The target is a bacterial acylphosphatase, a small enzyme that hydrolyzes acyl phosphates. The site spans two helices, a strand and nearby loops, and it offers many acidic side chains along with a few lysines and aromatic rings. The binder is a nanobody, numbered sequentially along its chain rather than by an antibody scheme.

Target sequence: MVENIKTYKVLLSGRVQGVGFRYFAESVAGKYSVKGYVKNTPVGKVEILCQGEEEEVVAFMDEVRKGPAFSVITGMVNQEVLDNKIYNSFEIKY

Starting nanobody: QVQLVESGGGLVQAGGSLRLSCAASGFTVSNNNMYWYRQAPGKEREWVAAIYWDGGSTRYADSVKGRFTISRDNAKNTVYLQMNSLKPEDTAVYYCNVRIRIGKYDYEKYWGQGTQVTVSA

Backbone model:
């Protein structure tokens, strides 16, 4: 069966650093078999790249929008990435 | 041997209900993400519903939300799709699918042979 693989880059704003967001994102990625990475940005945001089948990536993004306890998400911007780089895991970047 | 056998399809009038069953063997349904897909004539296969291994949370395509319910019976190793308020646009072959985990982020996909649902006006 041919997979419908999608890749999105997500930028989260608000109280998103220092609240366990990267570990939360990794946990959600494992649940939906989504690959890519999560990292803190120098300007206080969280950047996520998520790759997987479309229904899994959508599920991942919906759950990530809820955020972990003590987070406050004030903005979430996502954009489809159209290159063909393939990810094999979901990595927490530091 | 992983097997998925769908049943419960048929002909029903608009507004009616059907319950599809997916009997699984060769793996434990509660340990894996389970899905229903459908394929209408001349269209690509589309996702309908999912039930997830971790706590049994569910998700639905927008076109079926509020009308369809995915569930499982772990003792019977079976997944169900309760379809209510059926519309002619729900006419399709419905497929059961499992993504059997082989690593933290890796899985193998298996499909059933499908069951026909036909909804007449």
């Amino acid at each position: 069966m041919v997979e419908n693989i999608k890749t999105y880059k997500v930028l989260l704003s608000g109280r998103v650093q220092g609240v366990g967001f990267r570990y939360f994102a990794e946990s959600v990625a494992g649940k939906y078999s989504v690959k890519g990475y999560v990292k803190n940005t120098p300007v206080g945001k969280v950047e996520i790249l998520c790759q997987g089948e479309e229904e899994e990536v959508v599920a991942f993004m919906d759950e990530v929008r809820k955020g972990p306890a003590f987070s406050v998400i004030t903005g979430m911007v996502n954009q489809e990435v159209l290159d063909n780089k393939i990810y094999n895991s979901f990595e927490i970047k530091y | 041997q992983v097997q998925l056998v769908e049943s419960g399809g048929g002909l029903v009038q608009a507004g009616g209900s059907l319950r599809l069953s997916c009997a699984a063997s060769g793996f434990t349904v509660s340990n894996n993400n389970m899905y229903w897909y459908r394929q209408a004539p001349g269209k690509e296969r589309e996702w309908v519903a999912a039930i997830y291994w971790d706590g049994g949370s569910t998700r639905y395509a927008d076109s079926v939300k509020g009308r369809f319910t995915i569930s499982r019976d772990n003792a019977k190793n079976t997944v169900y799709l309760q379809m209510n308020s059926l519309k002619p646009e729900d006419t399709a072959v419905y497929y059961c699918n499992v993504r059997i985990r082989i690593g933290k982020y890796d899985y193998e996909k298996y499909w059933g042979q499908g069951t026909q649902v036909t909804v007449s006006a």

All structures and outcomes here are computed, and none has been confirmed by experiment.

The first candidate, N33S/R59Y/Y107H, is predicted to bind worse than the starting design. In the binder's CDR2, Arg59 forms a salt bridge with target Asp62; tyrosine packs there and hydrogen-bonds to target Tyr32, but has no charge. Ser33 in CDR1 loses a hydrogen bond to the backbone of target Lys31, and His107 in CDR3 trades one with target Glu53 for one with target Ser33. The new contacts apparently do not repay the losses.

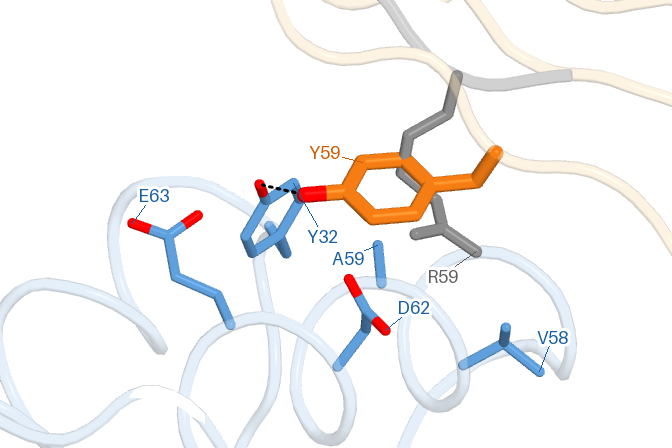
R59Y near target Tyr32, Ala59 and Asp62, with the old side chain gray, the new one orange and target residues blue. Each close-up shows one of several predicted models, with close polar atoms joined by dashes; some don't hold up in repeat predictions, and the text doesn't count them.

Against the starting design, Y52V/K104H is expected to bind far worse. Binder Tyr52 normally rests on target Tyr32, while Lys104 in CDR3 pairs with target Glu26. Valine is much shorter than tyrosine and histidine is mostly neutral, so both contacts may suffer, but the model finds no reliable pose to inspect.

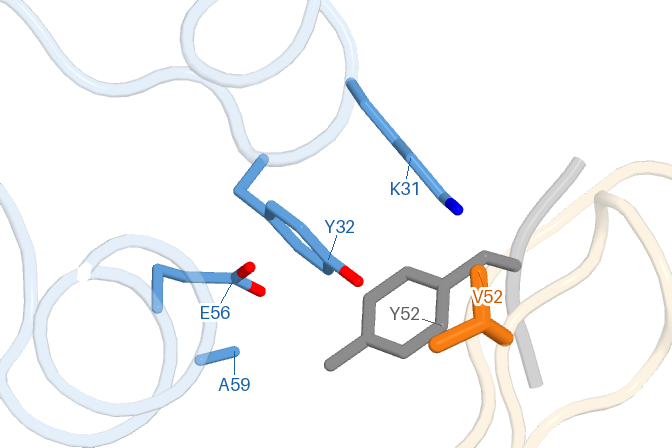
Y52V near target Lys31, Tyr32, Glu56 and Ala59.

For D54Q/R59F, predicted affinity is far lower than at the start. The changes remove the charges behind two CDR2 salt bridges, binder Asp54 to target Lys31 and binder Arg59 to target Asp62. The complex cannot be placed confidently, and either change could be responsible.

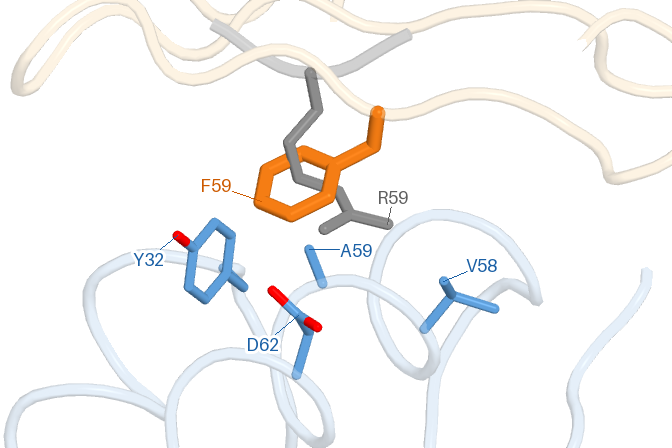
R59F near target Tyr32, Ala59 and Asp62.

N33D/R59W/K104R is predicted to be a much weaker binder than the starting design. No trustworthy pose emerges. Arginine keeps the charge at binder position 104, but tryptophan cannot form a salt bridge with target Asp62, and binder Asp33 brings negative charge toward an acidic surface.

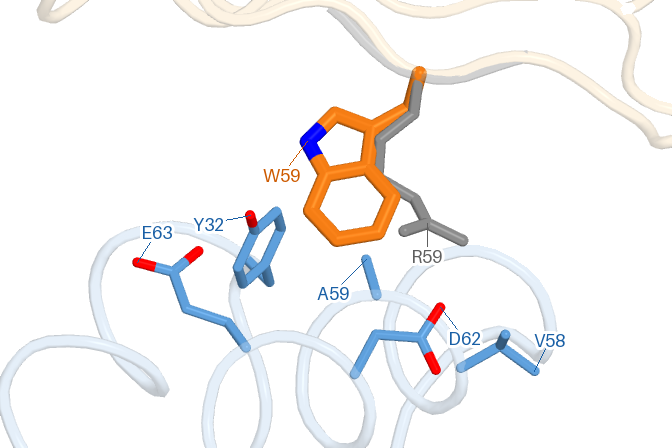
R59W, laid onto the earlier design's pose, near target Tyr32, Ala59 and Asp62.

D54W/K104R is expected to bind more strongly than the starting design, and it becomes the best design so far. Binder Trp54 gives up the salt bridge to target Lys31 and lies against both Lys31 and Tyr32. A lysine's stem is hydrocarbon, so it and the neighboring ring make a plausible seat for an indole. Binder Arg104 keeps the salt bridge to target Glu26 and adds packing on Gly30, although binder Asn33 loses its backbone hydrogen bond. Either change may supply the gain, and both are carried forward.

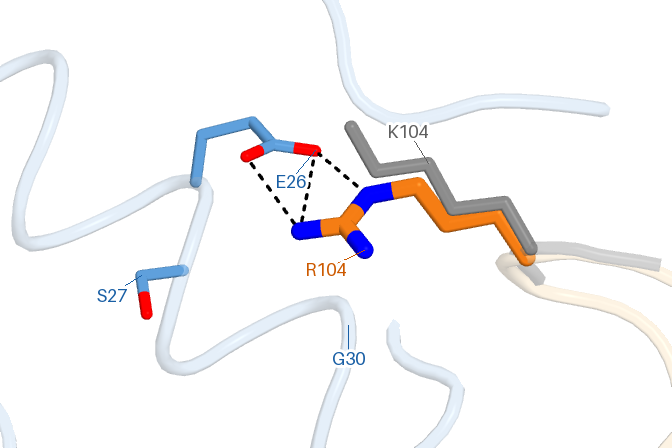
K104R near target Glu26, Ser27 and Gly30.

For Y105F/D106W, the prediction is far worse binding than the best design so far. Tyr105 in CDR3 nestles among target Ala29, Gly30, Lys35, Ser89 and Phe90, hydrogen-bonding to Glu26 and the Phe90 backbone. Phenylalanine lacks its hydroxyl, and tryptophan cannot replace the salt bridge from binder Asp106 to target Lys35. The model settles on no convincing pose.

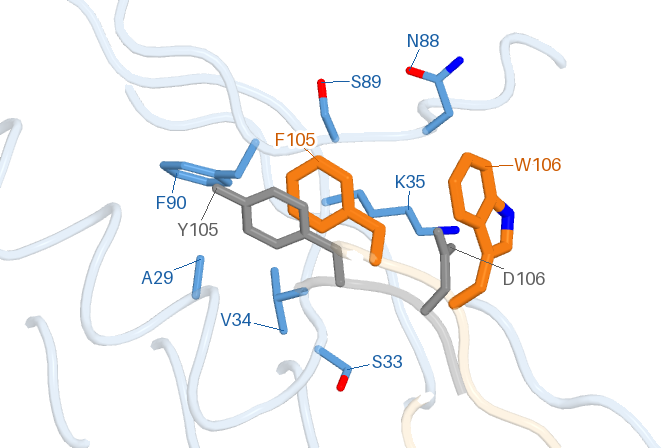
Y105F/D106W, laid onto the earlier design's pose, near target Ala29, Lys35, Ser89 and Phe90.

Compared with the best design so far, Y52I/Y105F/Y107S is modelled as binding worse. Binder Phe105 keeps most of the tyrosine's packing but neither hydrogen bond, which suggests a job for the hydroxyl. Binder Ser107 only grazes target Ser33 and loses Glu53 altogether. Binder Ile52 packs against target Lys31 and Tyr32, while Trp54 loses touch with the latter. The cost cannot be assigned to one change.

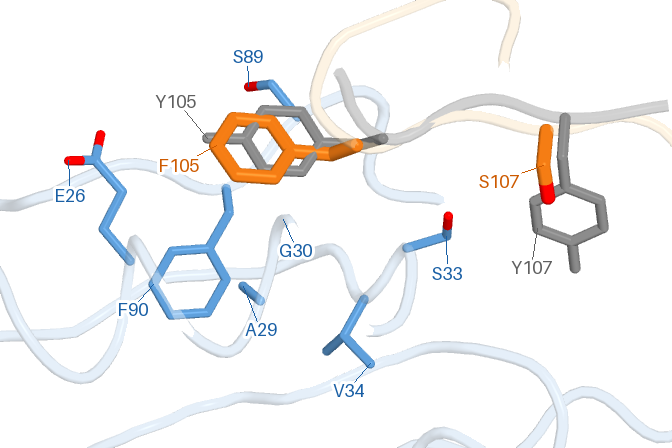
Y105F/Y107S near target Glu26, Gly30, Ser33 and Phe90.

With R99H/R101L/Y105K, computed affinity falls far below the best design so far. In CDR3, Arg99 forms salt bridges with target Glu55 and Glu56, and Arg101 hydrogen-bonds to the backbone of target Gly30. Histidine carries little charge, leucine's side chain cannot donate a hydrogen bond, and lysine lacks the ring of binder Tyr105. No dependable pose remains.

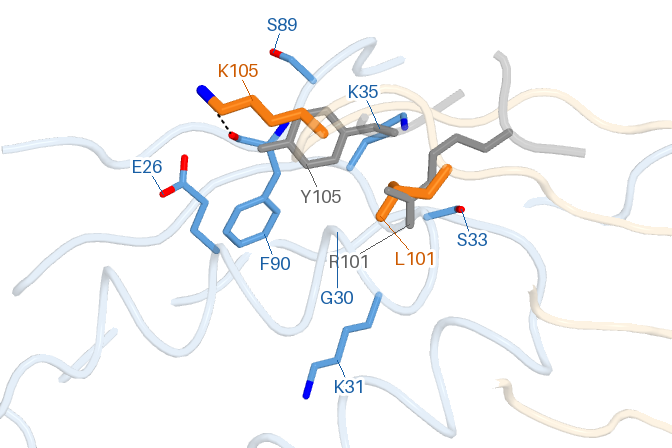
Y105K/R101L near target Glu26, Gly30, Lys35 and Phe90.

N33Q/R99K/R101K is predicted to be a stronger binder, and it takes over as the best design so far. Binder Lys99 forms salt bridges with target Glu53 as well as Glu55 and Glu56. Binder Lys101 holds on to the Gly30 backbone and adds a hydrogen bond to target Ser33. Binder Gln33, like the asparagine before it, only brushes the target. The lysines may suit this polar patch by keeping the charge while finding more partners, though neither is tested alone. All three changes stay.

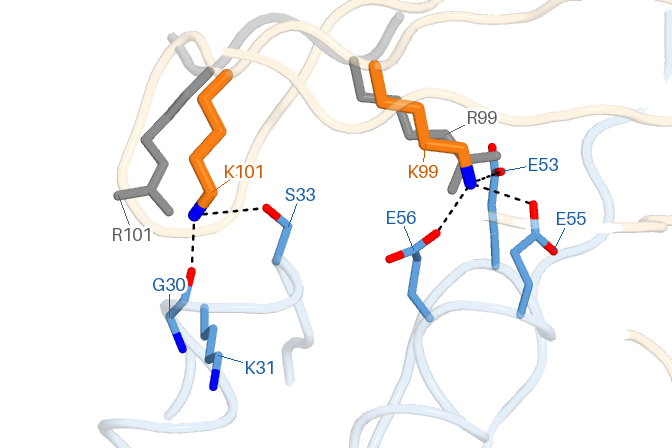
R99K/R101K near target Gly30, Ser33, Glu53, Glu55 and Glu56.

Q33N/R104G/Y105K is expected to bind much less strongly than the best design so far. Its position on the target is uncertain. Restoring binder Asn33 alters a marginal contact, so the likelier causes are in CDR3, where glycine removes the partner of target Glu26 and lysine replaces the well-packed Tyr105.

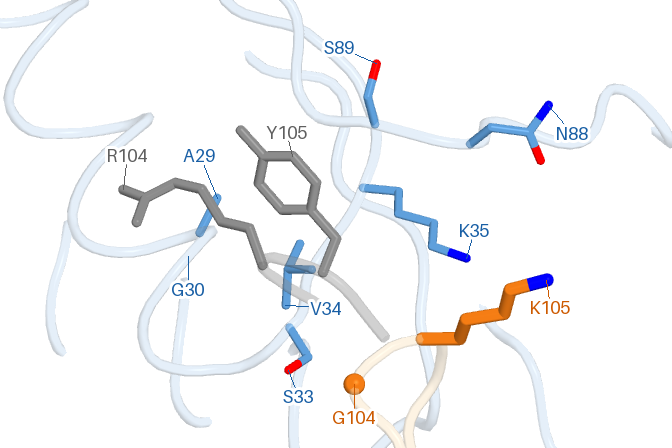
Y105K/R104G, laid onto the earlier design's pose, near target Ala29, Gly30, Lys35 and Ser89.

The forecast for R104W/Y105P is far worse binding than the best design so far. Neither new binder side chain can pair with target Glu26 as the arginine does, and proline both removes the tyrosine ring and constrains the loop backbone. Without a credible pose, these remain inferences.

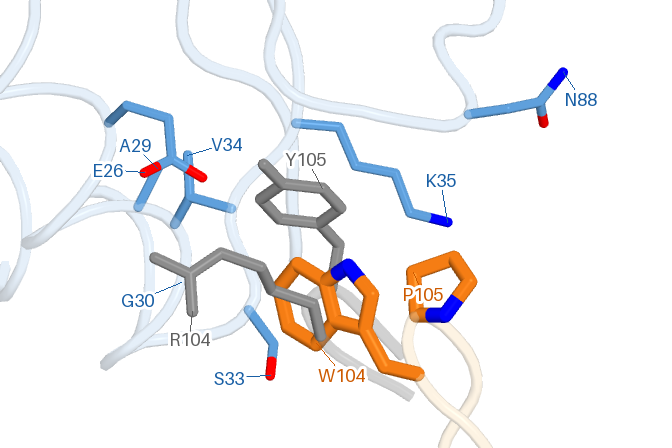
Y105P/R104W, laid onto the earlier design's pose, near target Glu26, Ala29, Gly30 and Lys35.

Relative to the best design so far, R104M/Y107M is predicted to bind far worse. Methionine is long but uncharged, so it cannot keep the salt bridge to target Glu26. It may also poorly mimic the flat ring of binder Tyr107, which lies against target Ser33, Glu53 and Glu56. The model cannot place this candidate reliably.

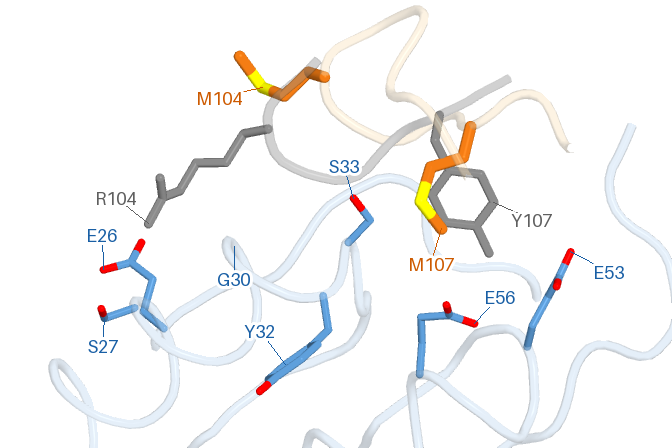
Y107M/R104M near target Glu26, Gly30, Ser33, Glu53 and Glu56.

For Y35N/I102T, predicted affinity is higher, making it the best design so far, and both changes are kept. Tyr35 in CDR1 packs and hydrogen-bonds with target Glu56, whereas asparagine makes no lasting contact. Position 102 in CDR3 has no stable contact as either isoleucine or threonine. The contacts do not explain this gain.

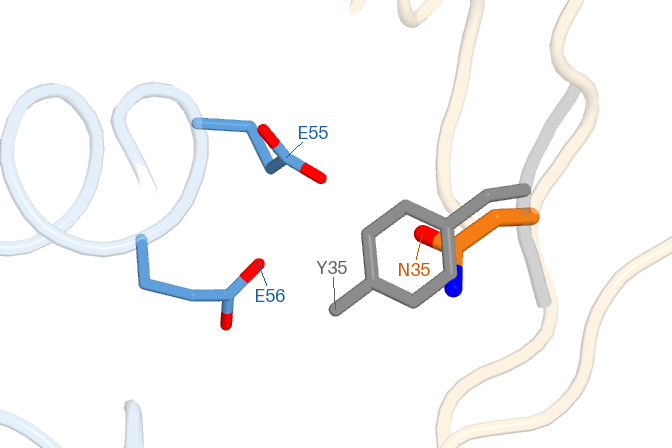
Y35N near target Glu55 and Glu56.

W54F/R59T/D106N is expected to be a much weaker binder than the best design so far. Phenylalanine offers target Lys31 and Tyr32 a smaller ring, while the other two changes remove the charges that pair with target Asp62 and Lys35. No clear pose emerges, so this says little about phenylalanine alone.

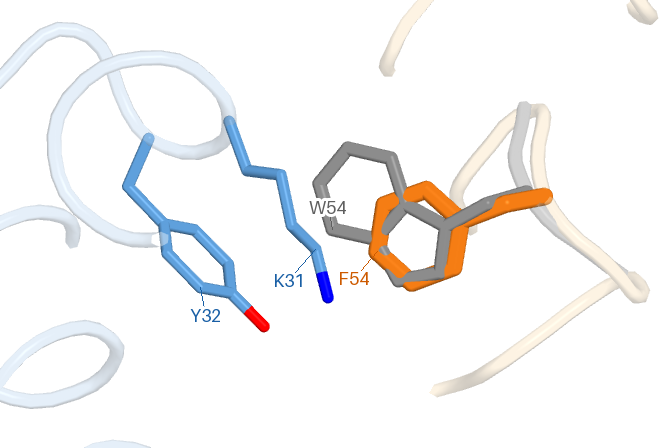
W54F, laid onto the earlier design's pose, near target Lys31 and Tyr32.

W54D/K109R is computed to bind much less strongly than the best design so far. Binder Asp54 regains its salt bridge to target Lys31 but does not pack against Tyr32. Arg109 in CDR3 keeps the lysine's salt bridges to target Glu3 and Glu53, yet it and binder Tyr107 stop packing on Glu53. Together with D54W/K104R, this suggests that broad packing at position 54 is worth more than a charge pair, though neither candidate isolates it.

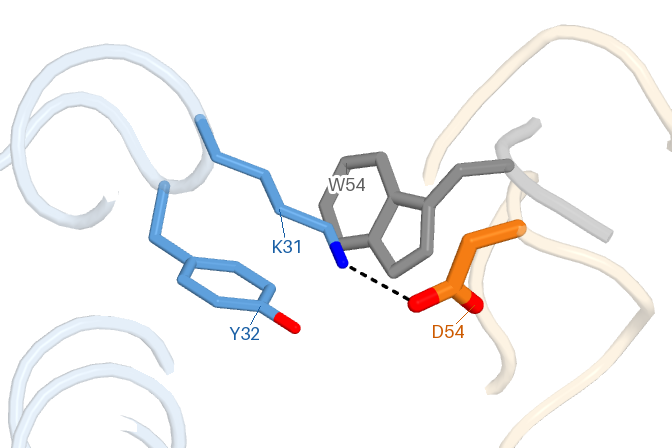
W54D near target Lys31 and Tyr32.

For R59L/Y107S, the model's call is far worse binding than the best design so far. Binder Leu59 still rests on target Ala59 but leaves Asp62 without its salt bridge. Binder Ser107 hydrogen-bonds to target Ser33 but loses the tyrosine's packing and its bond to Glu53. Each replacement thus appears to do only part of the original job.

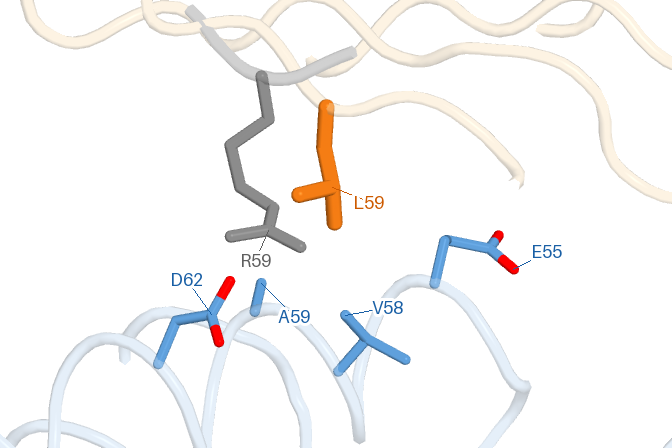
R59L near target Glu55, Val58, Ala59 and Asp62.

Set against the best design so far, Y52S/Y105K/D106Q is predicted to bind far worse. The binder loses the ring that meets target Tyr32, the ring beside target Phe90 and the charge facing target Lys35. Lys105 could also repel that lysine, but the pose is too uncertain to tell.

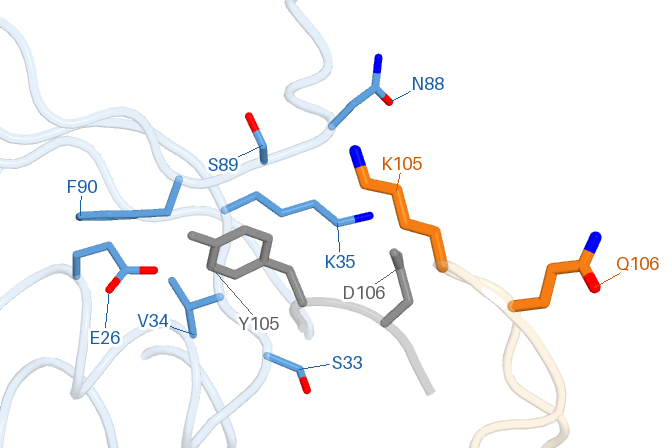
Y105K/D106Q, laid onto the earlier design's pose, near target Glu26, Lys35, Ser89 and Phe90.

With R104L/Y107N, expected affinity is lower than for the best design so far. Binder Leu104 loses the salt bridge to target Glu26 and scarcely reaches Gly30. Binder Asn107 hydrogen-bonds to target Ser33 but lets go of Glu53. Losing contact with these two glutamates plausibly explains the decline.

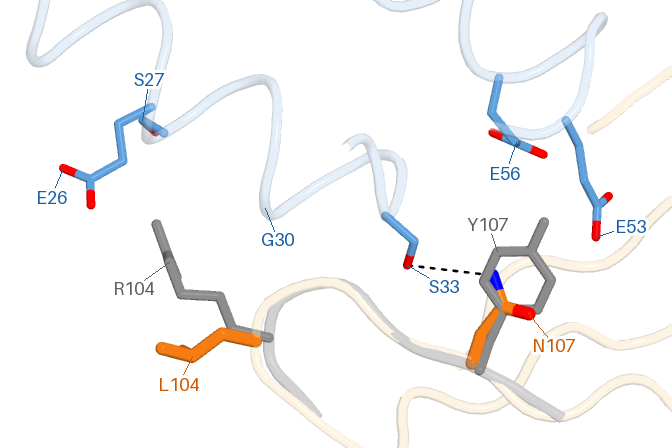
Y107N/R104L near target Glu26, Gly30, Ser33 and Glu53.

The best design overall carries N33Q/Y35N/D54W/R99K/R101K/I102T/K104R. It is predicted to bind far better than the starting nanobody, with a confidently modelled interface in which binder Gln33 now hydrogen-bonds to target Glu56.

Final nanobody: QVQLVESGGGLVQAGGSLRLSCAASGFTVSNNQMNWYRQAPGKEREWVAAIYWWGGSTRYADSVKGRFTISRDNAKNTVYLQMNSLKPEDTAVYYCNVKIKTGRYDYEKYWGQGTQVTVSA

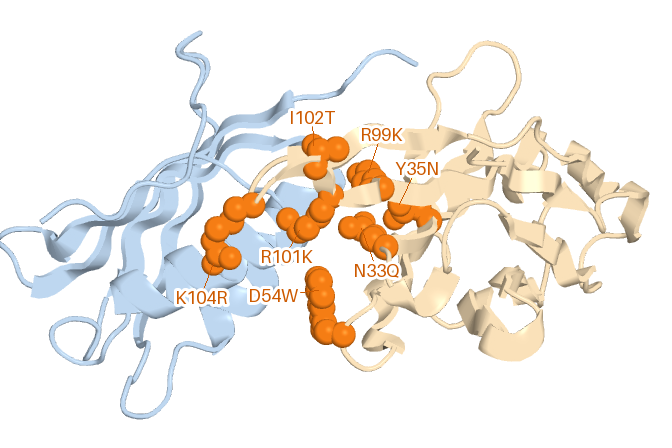
The whole final complex, with the target pale blue, the binder pale orange and side chains that differ from the start as orange spheres.

For this target, the predictions favor positive charges matched to its acidic residues: binder Arg59 for Asp62, Lys99 for Glu53, Glu55 and Glu56, Arg104 for Glu26, and Lys109 for Glu3 and Glu53. Binder Lys101 donates hydrogen bonds to target Gly30 and Ser33, and binder Asp106 answers target Lys35.

They also favor aromatic side chains among those charges. Binder Tyr52 and Trp54 cover target Tyr32, with Trp54 extending over Lys31. Binder Tyr105 packs and hydrogen-bonds between target Glu26 and Phe90, and binder Tyr107 spans target Ser33 and Glu53. In the framework, Tyr37 and Trp47 rest on target Glu55, while binder positions 35 and 102 accept small polar residues.

The predictions argue against neutralizing binder positions 59, 99, 104 or 106, replacing the tyrosines at 52, 105 or 107, or returning position 54 to aspartate. Because every candidate combines changes, these preferences are inferred from recurring patterns and are not established for any single position.